The target is the Cys-tRNA(Pro)/Cys-tRNA(Cys) deacylase YbaK.

Target sequence: MKKLPAHDFLDKHGIPYEVKTFSAETEKGAANVAAALGFRERQMIKTLIFETGEGEQLLVMVGADQHIKSGKLKKAAGSRNIKMASPEKVLEVTGYRIGSIPPFCWQPEGFRTIIEASLLEEEILGVGAGEWGNEILINPEQLVKASKAVPFDIVQPAE

Starting minibinder sequence: DEEEFENYSKNPSAKQLRRMWAKLLVAFLERGPGDPSPEERFYVEILKENGVYDSVLEFVAILKA

Folding the sequences together gives this model.
């Protein structure tokens, strides 16, 4: 079995997880991963890189069926200006392509990571492992430990 | 209000405990553990009774380090 850097990171830190694979032919998107693996969309995580007007990049995690409320994210980030990082910036900052970014193992010291607070209510979450076709299943507490994600309420309310 | 408190304290489900844990973690990161609201005091009691309150404090420490 091929171990990716994200797997090695979790192993090194004694953090339990499961590995799932899905066809690399699956269309990009966390909702498609959820369908392929038989999970609810809420349980498959969108790992997004944002940039503030002050030039800081930060990682934000929300469920595949959740939508960031920009005002809430600005408050959590402490910046009036925030936008998604370009694909080129994402690759430069993280070393990973959009859709495959693991939320741990690559962040420099002091890199801010945010997780939508309601995700902590789930029993299990899925995140990218660094290569399309590979998902890491991890409980929310271990995900917070691995990523150092700080929870905030950052999404639009459910209908 | 008292009916809601009674419902949470009788036999919390794993999902209810996770929700209380998450809410306290968010609150403590924002304001510290020193002056909990009445709702937060209720969650503290339930989490202590179920052996998971120290985990909140552990994660506050991890995330503020």
């Amino acid at each position: 079995m091929k171990k990716l850097p994200a797997h090695d990171f979790l192993d090194k830190h004694g953090i339990p997880y499961e590995v799932k694979t899905f066809s690399a032919e699956t269309e990009k998107g966390a909702a498609n991963v959820a369908a392929a693996l038989g999970f609810r969309e809420r349980q498959m995580i969108k790992t997004l890189i944002f940039e503030t007007g002050e030039g800081e990049q930060l990682l934000v995690m929300v469920g595949a069926d959740q939508h960031i409320k920009s005002g809430k994210l600005k408050k959590a980030a402490g910046s009036r200006n925030i936008k998604m990082a370009s694909p080129e910036k994402v690759l430069e900052v993280t070393g990973y392509r959009i859709g495959s970014i693991p939320p741990f193992c690559w962040q420099p010291e002091g890199f801010r990571t945010i997780i939508e607070a309601s995700l902590l209510e789930e029993e299990i979450l899925g995140v990218g492992a660094g290569e399309w076709g590979n998902e890491i299943l991890i409980n929310p507490e271990q995900l917070v430990k691995a990523s150092k994600a700080v929870p905030f309420d950052i999404v639009q309310p459910a209908e | 209000d008292e009916e809601e408190f009674e419902n949470y304290s009788k036999n919390p489900s794993a999902k209810q405990l996770r929700r209380m844990w998450a809410k306290l973690l968010v609150a403590f990161l924002e304001r510290g553990p020193g002056d909990p609201s009445p709702e937060e005091r209720f969650y503290v009691e339930i989490l202590k009774e179920n052996g998971v309150y120290d985990s909140v404090l552990e994660f506050v420490a991890i995330l503020k380090a």

Every structure and outcome here is computed, and none rests on a measurement.

Each design alters the template, meaning the best binder so far, initially the starting sequence. The first change is A22I, in the binder's helix 2, where alanine rests against target L120. Compare the A22I design with the template: which is expected to bind more tightly?

Prediction: The template does. With isoleucine, the binder has no reliable placement on the target. A branched side chain probably needs more room than alanine has beside L120.

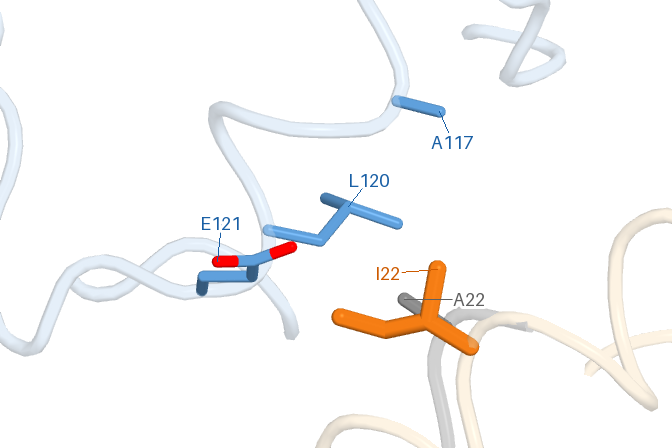
A22I is shown with target A117, L120 and E121, with the old side chain in gray, the new one in orange and the target's residues in blue. Here and below, any dashes link polar atoms that lie close in one sampled model; the discussion ignores those that don't recur across predictions.

Binder L25, also in helix 2, lies against target P151. If L25V is made, would you expect a stronger or weaker binder?

Prediction: Weaker. No dependable bound arrangement emerges. Valine is still nonpolar, but it is shorter and less suited to a helix, so it may not reproduce leucine's fit against the proline ring.

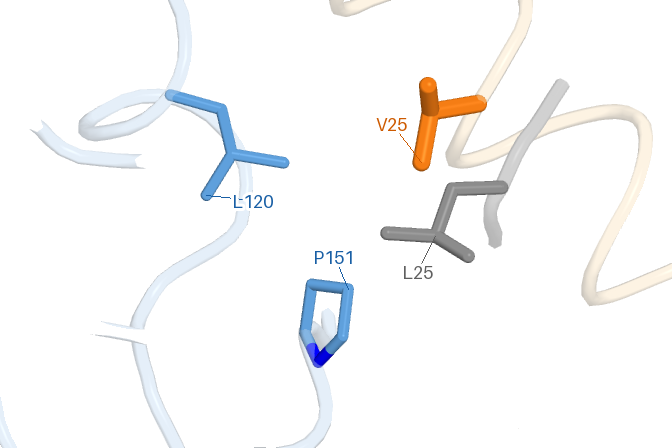
L25V is shown with target L120 and P151.

Binder A22 touches target L120, while F59 in the binder's helix 4 meets target E141, V144 and K145. Is any binding penalty predicted from A22I and F59H together?

Prediction: Yes, a large one. The binder's position becomes uncertain. A22I is unfavorable alone and probably contributes, but this design cannot show what F59H does by itself.

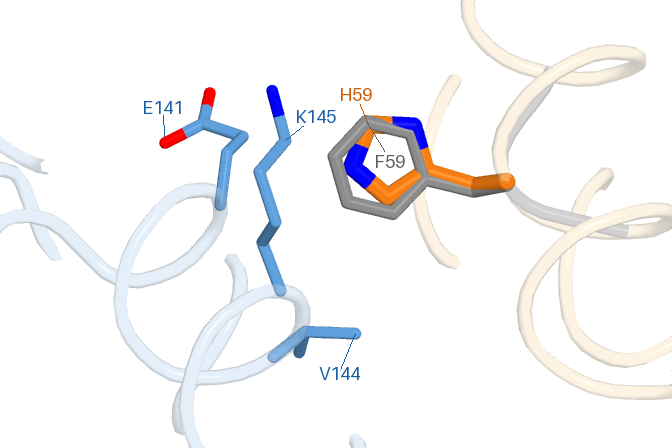
F59H is laid onto the template's pose, beside target E141, V144 and K145.

Binder V26, in helix 2, contacts target P151. How would you characterize the impact of V26W on the modelled bound state?

Prediction: The bound state is greatly destabilized. No convincing complex forms. Tryptophan's double ring is probably too bulky for a position where the helix lies close to a target strand.

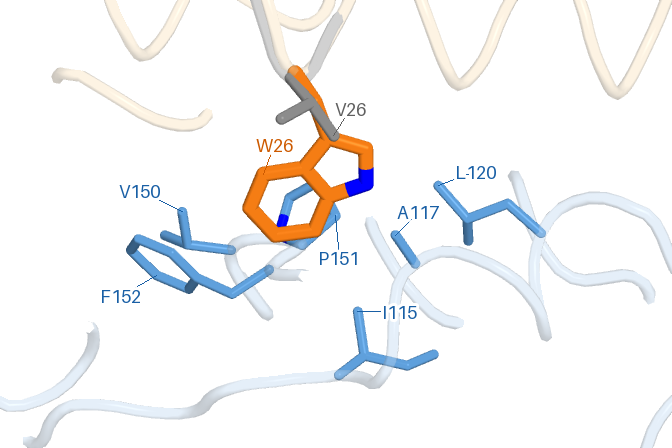
V26W is laid onto the template's pose, among target I115, A117, L120, V150, P151 and F152.

Binder I62, in helix 4, leans on target K148. How would you rate I62R for its effect on predicted binding?

Prediction: Very harmful, most likely. The binder cannot be placed with confidence. Lysine has a hydrocarbon stem that a nonpolar neighbor can cover, and arginine may do this poorly while also bringing like charges together.

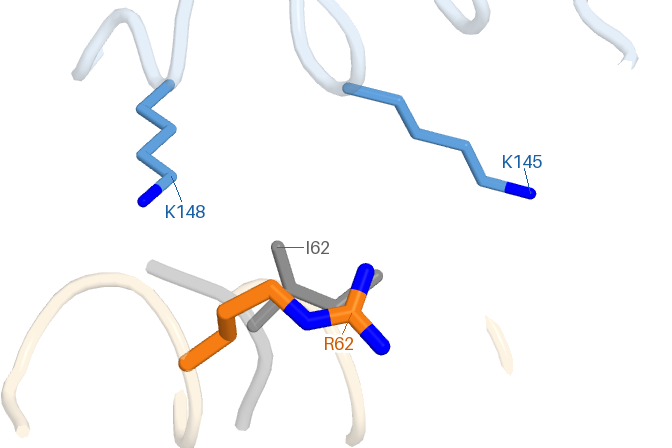
I62R is shown with target K145 and K148.

Binder R18, in helix 2, hydrogen-bonds to the backbone of target E121 and lies along E121, E122 and E123. Does R18I weaken or strengthen the binder's modelled grip?

Prediction: It weakens it sharply. No clear binding position remains. Isoleucine's side chain can neither donate that hydrogen bond nor complement the negative charge of the glutamates, which probably explains the loss.

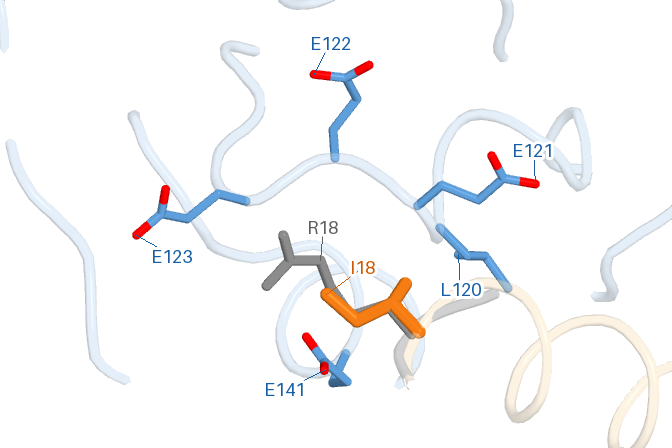
R18I is laid onto the template's pose, near target L120, E121, E122, E123 and E141.

Binder W21, in helix 2, touches target L120, and binder I62 touches target K148. Between the template and a design with W21F and I62L, which is expected to bind more tightly?

Prediction: The template, by a wide margin. The new complex is poorly defined. A smaller ring at 21 or different branching at 62 could spoil the packing, and the two effects cannot be separated here.

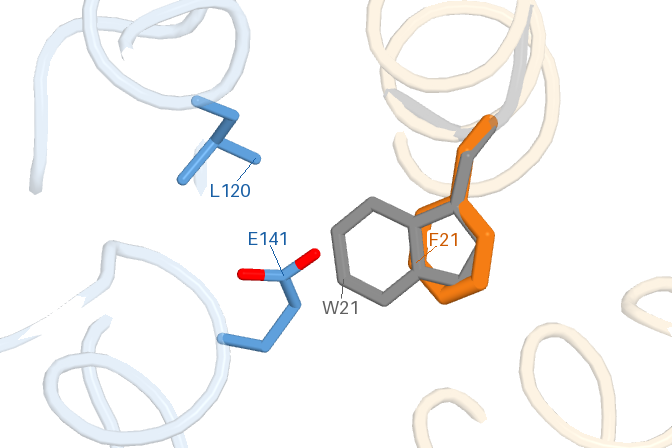
W21F is laid onto the template's pose, beside target L120 and E141.

Binder W21 meets target L120, and binder F59 meets target E141, V144 and K145. If W21F and F59H are both made, would you expect a stronger or weaker binder?

Prediction: Much weaker. The binder finds no trustworthy position. Both changes reduce the nonpolar surface offered to the target, so either or both could be responsible.

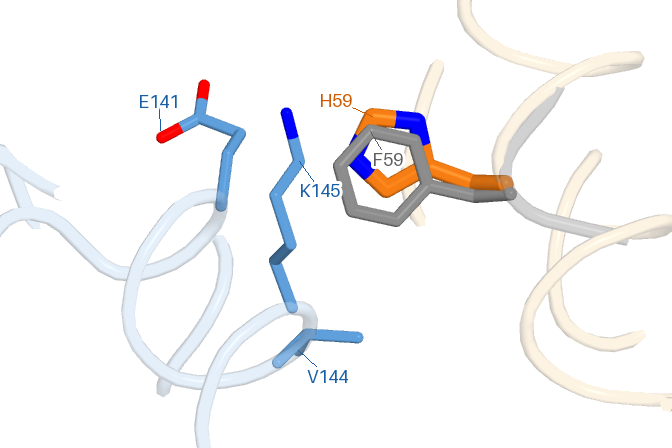
F59H is overlaid on the template's pose, with target E141, V144 and K145.

The next design changes only binder F59, the ring against target E141, V144 and K145. Is any binding penalty predicted from F59H?

Prediction: None to speak of, and no bonus either, so the template stays. Histidine keeps contact with E141 and V144 and adds a hydrogen bond to the E141 backbone. It no longer touches K145, and binder I62 loses target K148, so the gain and losses may cancel. This suggests that the earlier pairs containing F59H suffer from the partner change or from the combination.

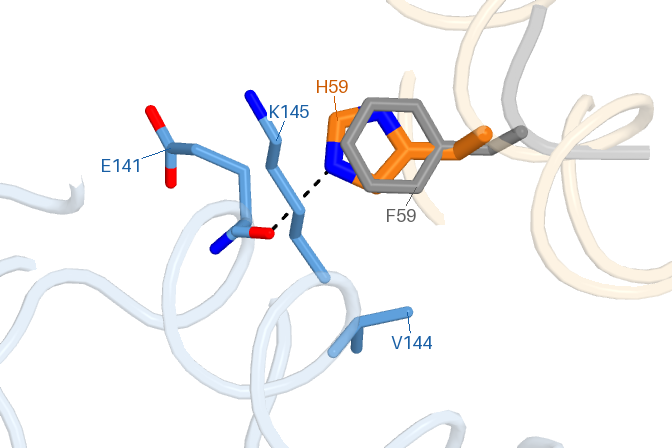
F59H is shown with target E141, V144 and K145.

Binder I62 sits against target K148. How would you describe the impact of I62F on the modelled bound state?

Prediction: The bound state is stabilized, and I62F joins the template. Phenylalanine keeps the K148 contact and also reaches target K145. Its broad, uncharged ring probably covers the stems of both lysines better than isoleucine can.

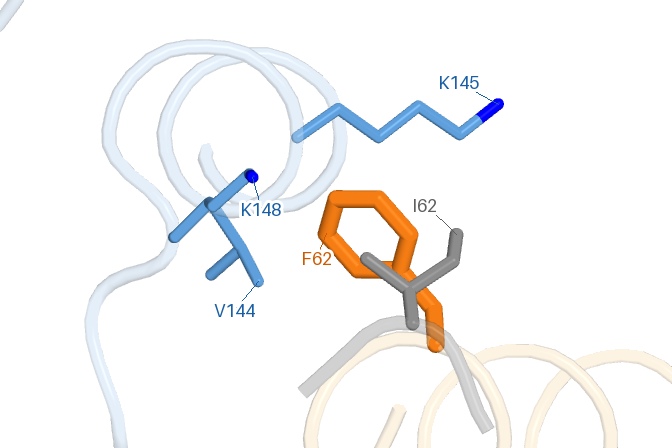
I62F is shown with target V144, K145 and K148.

In this template, binder W21 touches target L120 and E141, while binder A14, earlier in helix 2, has no lasting target contact. How would you rate A14G with W21F for predicted binding?

Prediction: Very harmful, most likely. No reliable complex emerges. Glycine may loosen the helix, and phenylalanine may cover too little of the target. Every design containing W21F so far fares badly, which casts suspicion on it, although it is never tried alone.

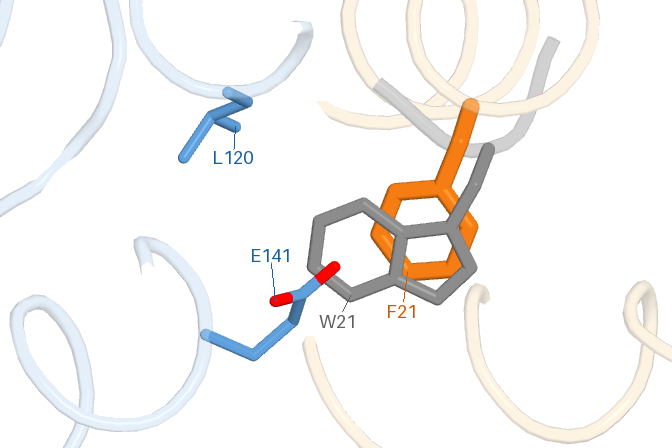
W21F is shown with target L120 and E141.

Binder L25 rests on target P151. Does L25Y weaken or strengthen the predicted grip?

Prediction: It weakens it greatly. The binder's placement is left unresolved. Since the smaller valine also loses, the site seems to need leucine's size and shape, and tyrosine's rigid ring may crowd it.

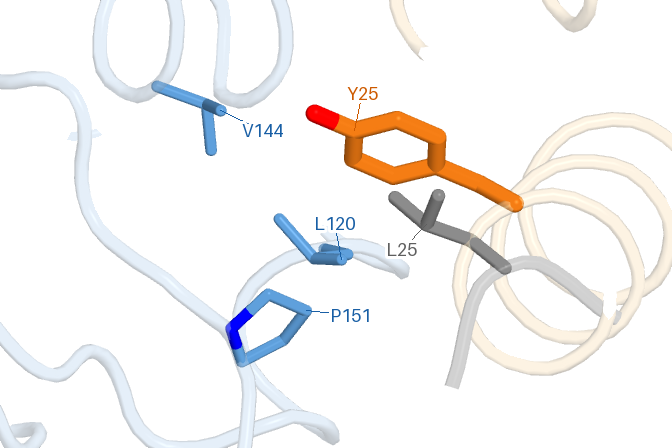
L25Y is shown with target L120, V144 and P151.

Binder F62 spans target K145 and K148. Compare the F62E design with the template: which is expected to bind more tightly?

Prediction: The template does, by far. Glutamate might seem a natural partner for lysines, yet it yields no credible bound structure. With both arginine and glutamate faring badly here, nonpolar packing appears to matter more than charge pairing.

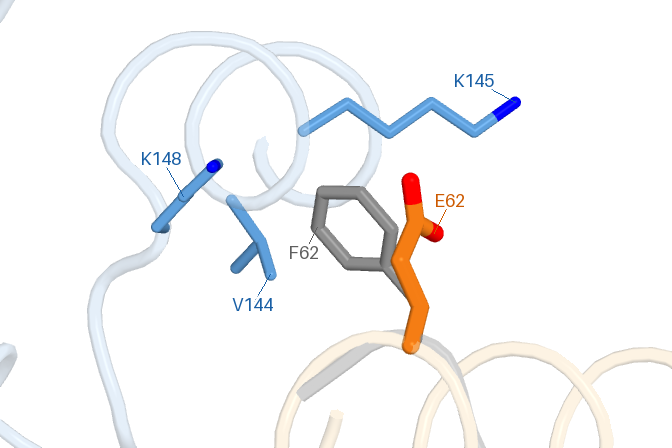
F62E is laid onto the template's pose, beside target V144, K145 and K148.

The next design returns to binder L25 and its contact with target P151. If L25F is made, would you expect a stronger or weaker binder?

Prediction: Much weaker. Again the binder has no well-defined position. Phenylalanine lacks tyrosine's hydroxyl and still loses heavily, so the bulk or shape of the ring is the likelier problem.

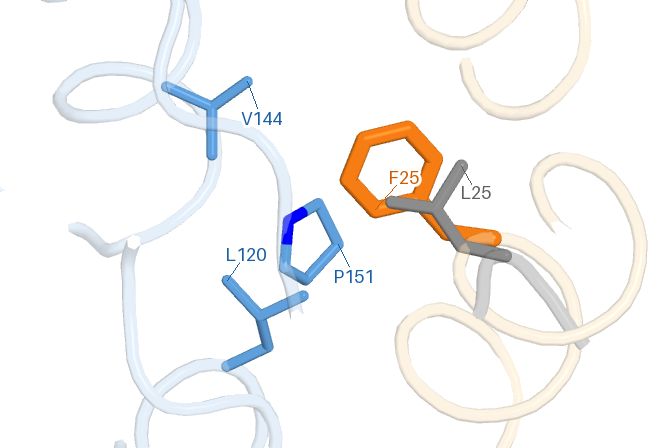
L25F is shown with target L120, V144 and P151.

Binder R19, in helix 2, lies against target E121 and forms a salt bridge with it. Binder E49, in helix 3, makes no persistent target contact. Is any binding penalty predicted from R19H with E49K?

Prediction: None; the pair is a bonus, and both changes enter the template. H19 stays against E121, with a hydrogen bond replacing the salt bridge, while K49 makes no regular contact either. The compact histidine may fit well, or the lysine may improve the binder's overall charge for an acidic patch. Neither change can be credited alone.

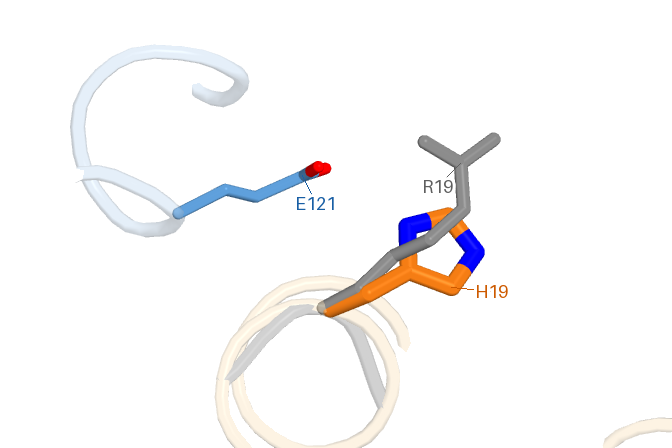
R19H is shown with target E121.

Binder V52, in helix 4, has no consistent contact with the target. How would you characterize the impact of V52R on the modelled bound state?

Prediction: The bound state is stabilized, and V52R is carried forward. Arginine forms a salt bridge with target E141. Its long, positive side chain apparently spans a gap that valine cannot, adding a charge pair beside the existing packing.

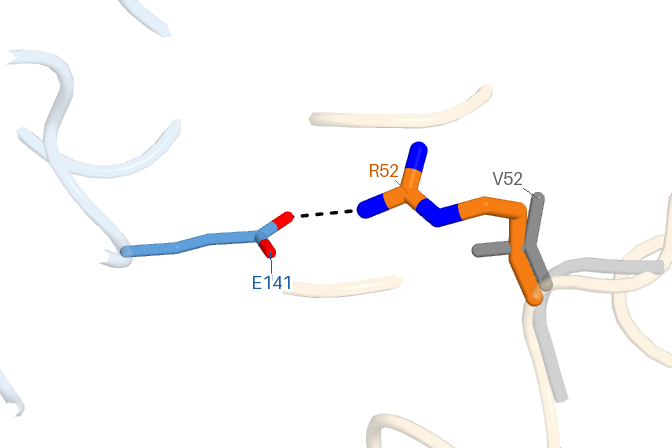
V52R is shown with target E141.

Binder H19 hydrogen-bonds to target E121, and binder F59 lies on target E141, V144 and K145. How would you rate H19Y with F59I for predicted binding?

Prediction: Very harmful, most likely. The bound arrangement becomes uncertain. Tyrosine may be too long to keep the hydrogen bond, and isoleucine may be a poor substitute for a flat ring, but the blame cannot be divided between them.

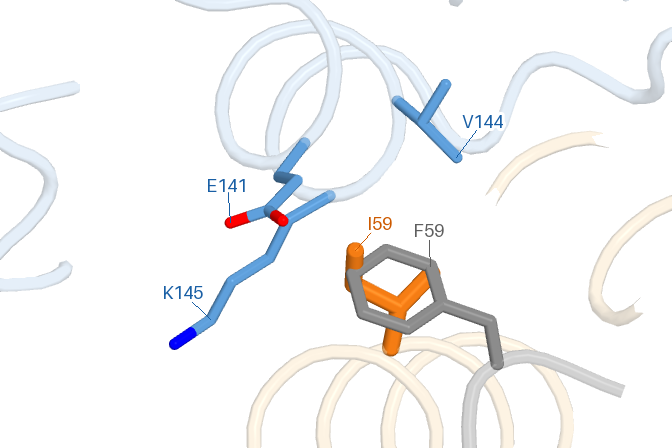
F59I is shown with target E141, V144 and K145.

Binder F59 still contacts target E141, V144 and K145. Does F59W weaken or strengthen the modelled grip?

Prediction: It weakens it severely. No dependable placement is found. Phenylalanine and histidine perform comparably in an earlier template, so this site probably accepts a single ring but lacks room for tryptophan's fused pair.

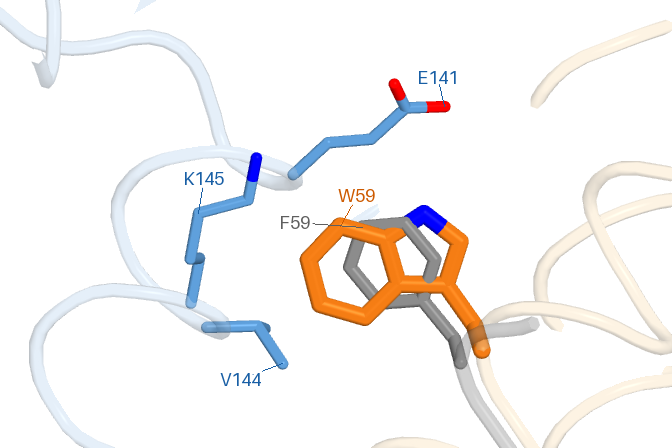
F59W is shown with target E141, V144 and K145.

The best design overall carries R19H, E49K, V52R and I62F. It is predicted to bind far better than the starting binder, and its interface is modelled with confidence.

Final sequence: DEEEFENYSKNPSAKQLRHMWAKLLVAFLERGPGDPSPEERFYVEILKKNGRYDSVLEFVAFLKA

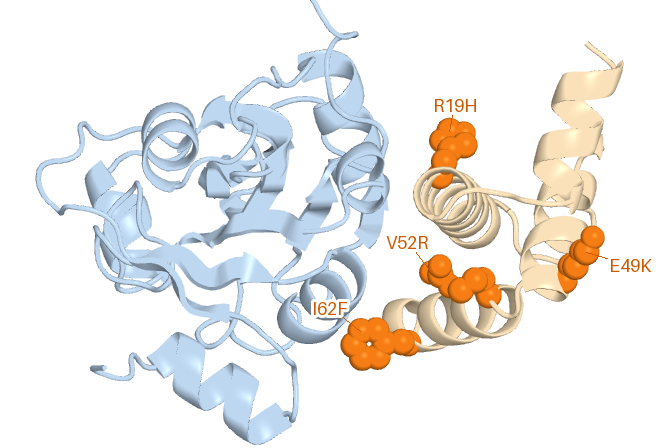
The whole final complex is shown with the target in pale blue, the binder in pale orange and the side chains that differ from the start as orange spheres.

Against YbaK, the predictions favor closely fitted nonpolar packing, with polar partners for the target's glutamates. On the binder's helix 2, they favor a small alanine at 22 against target L120, and moderately sized aliphatic side chains, L25 and V26, against target P151. Binder L29 shares that proline contact but is untested. Tryptophan at 21, against target L120 and E141, appears worth keeping, though the evidence comes only from paired changes.

On the binder's helix 4, they favor a single aromatic ring at 59 against target E141 and V144, and phenylalanine at 62 across target K145 and K148. Binder L63, also untested, adds packing against target V144, K148 and V150.

Among polar contacts, they favor arginine at binder position 18 along target E121 to E123, and arginine at 52 to pair with target E141. Binder H19, which hydrogen-bonds to target E121, is favored in combination with binder K49.

The predictions argue against extra bulk at binder positions 22 and 26, a shorter or aromatic side chain at 25, tryptophan at 59, either charge at 62, and a nonpolar replacement for R18.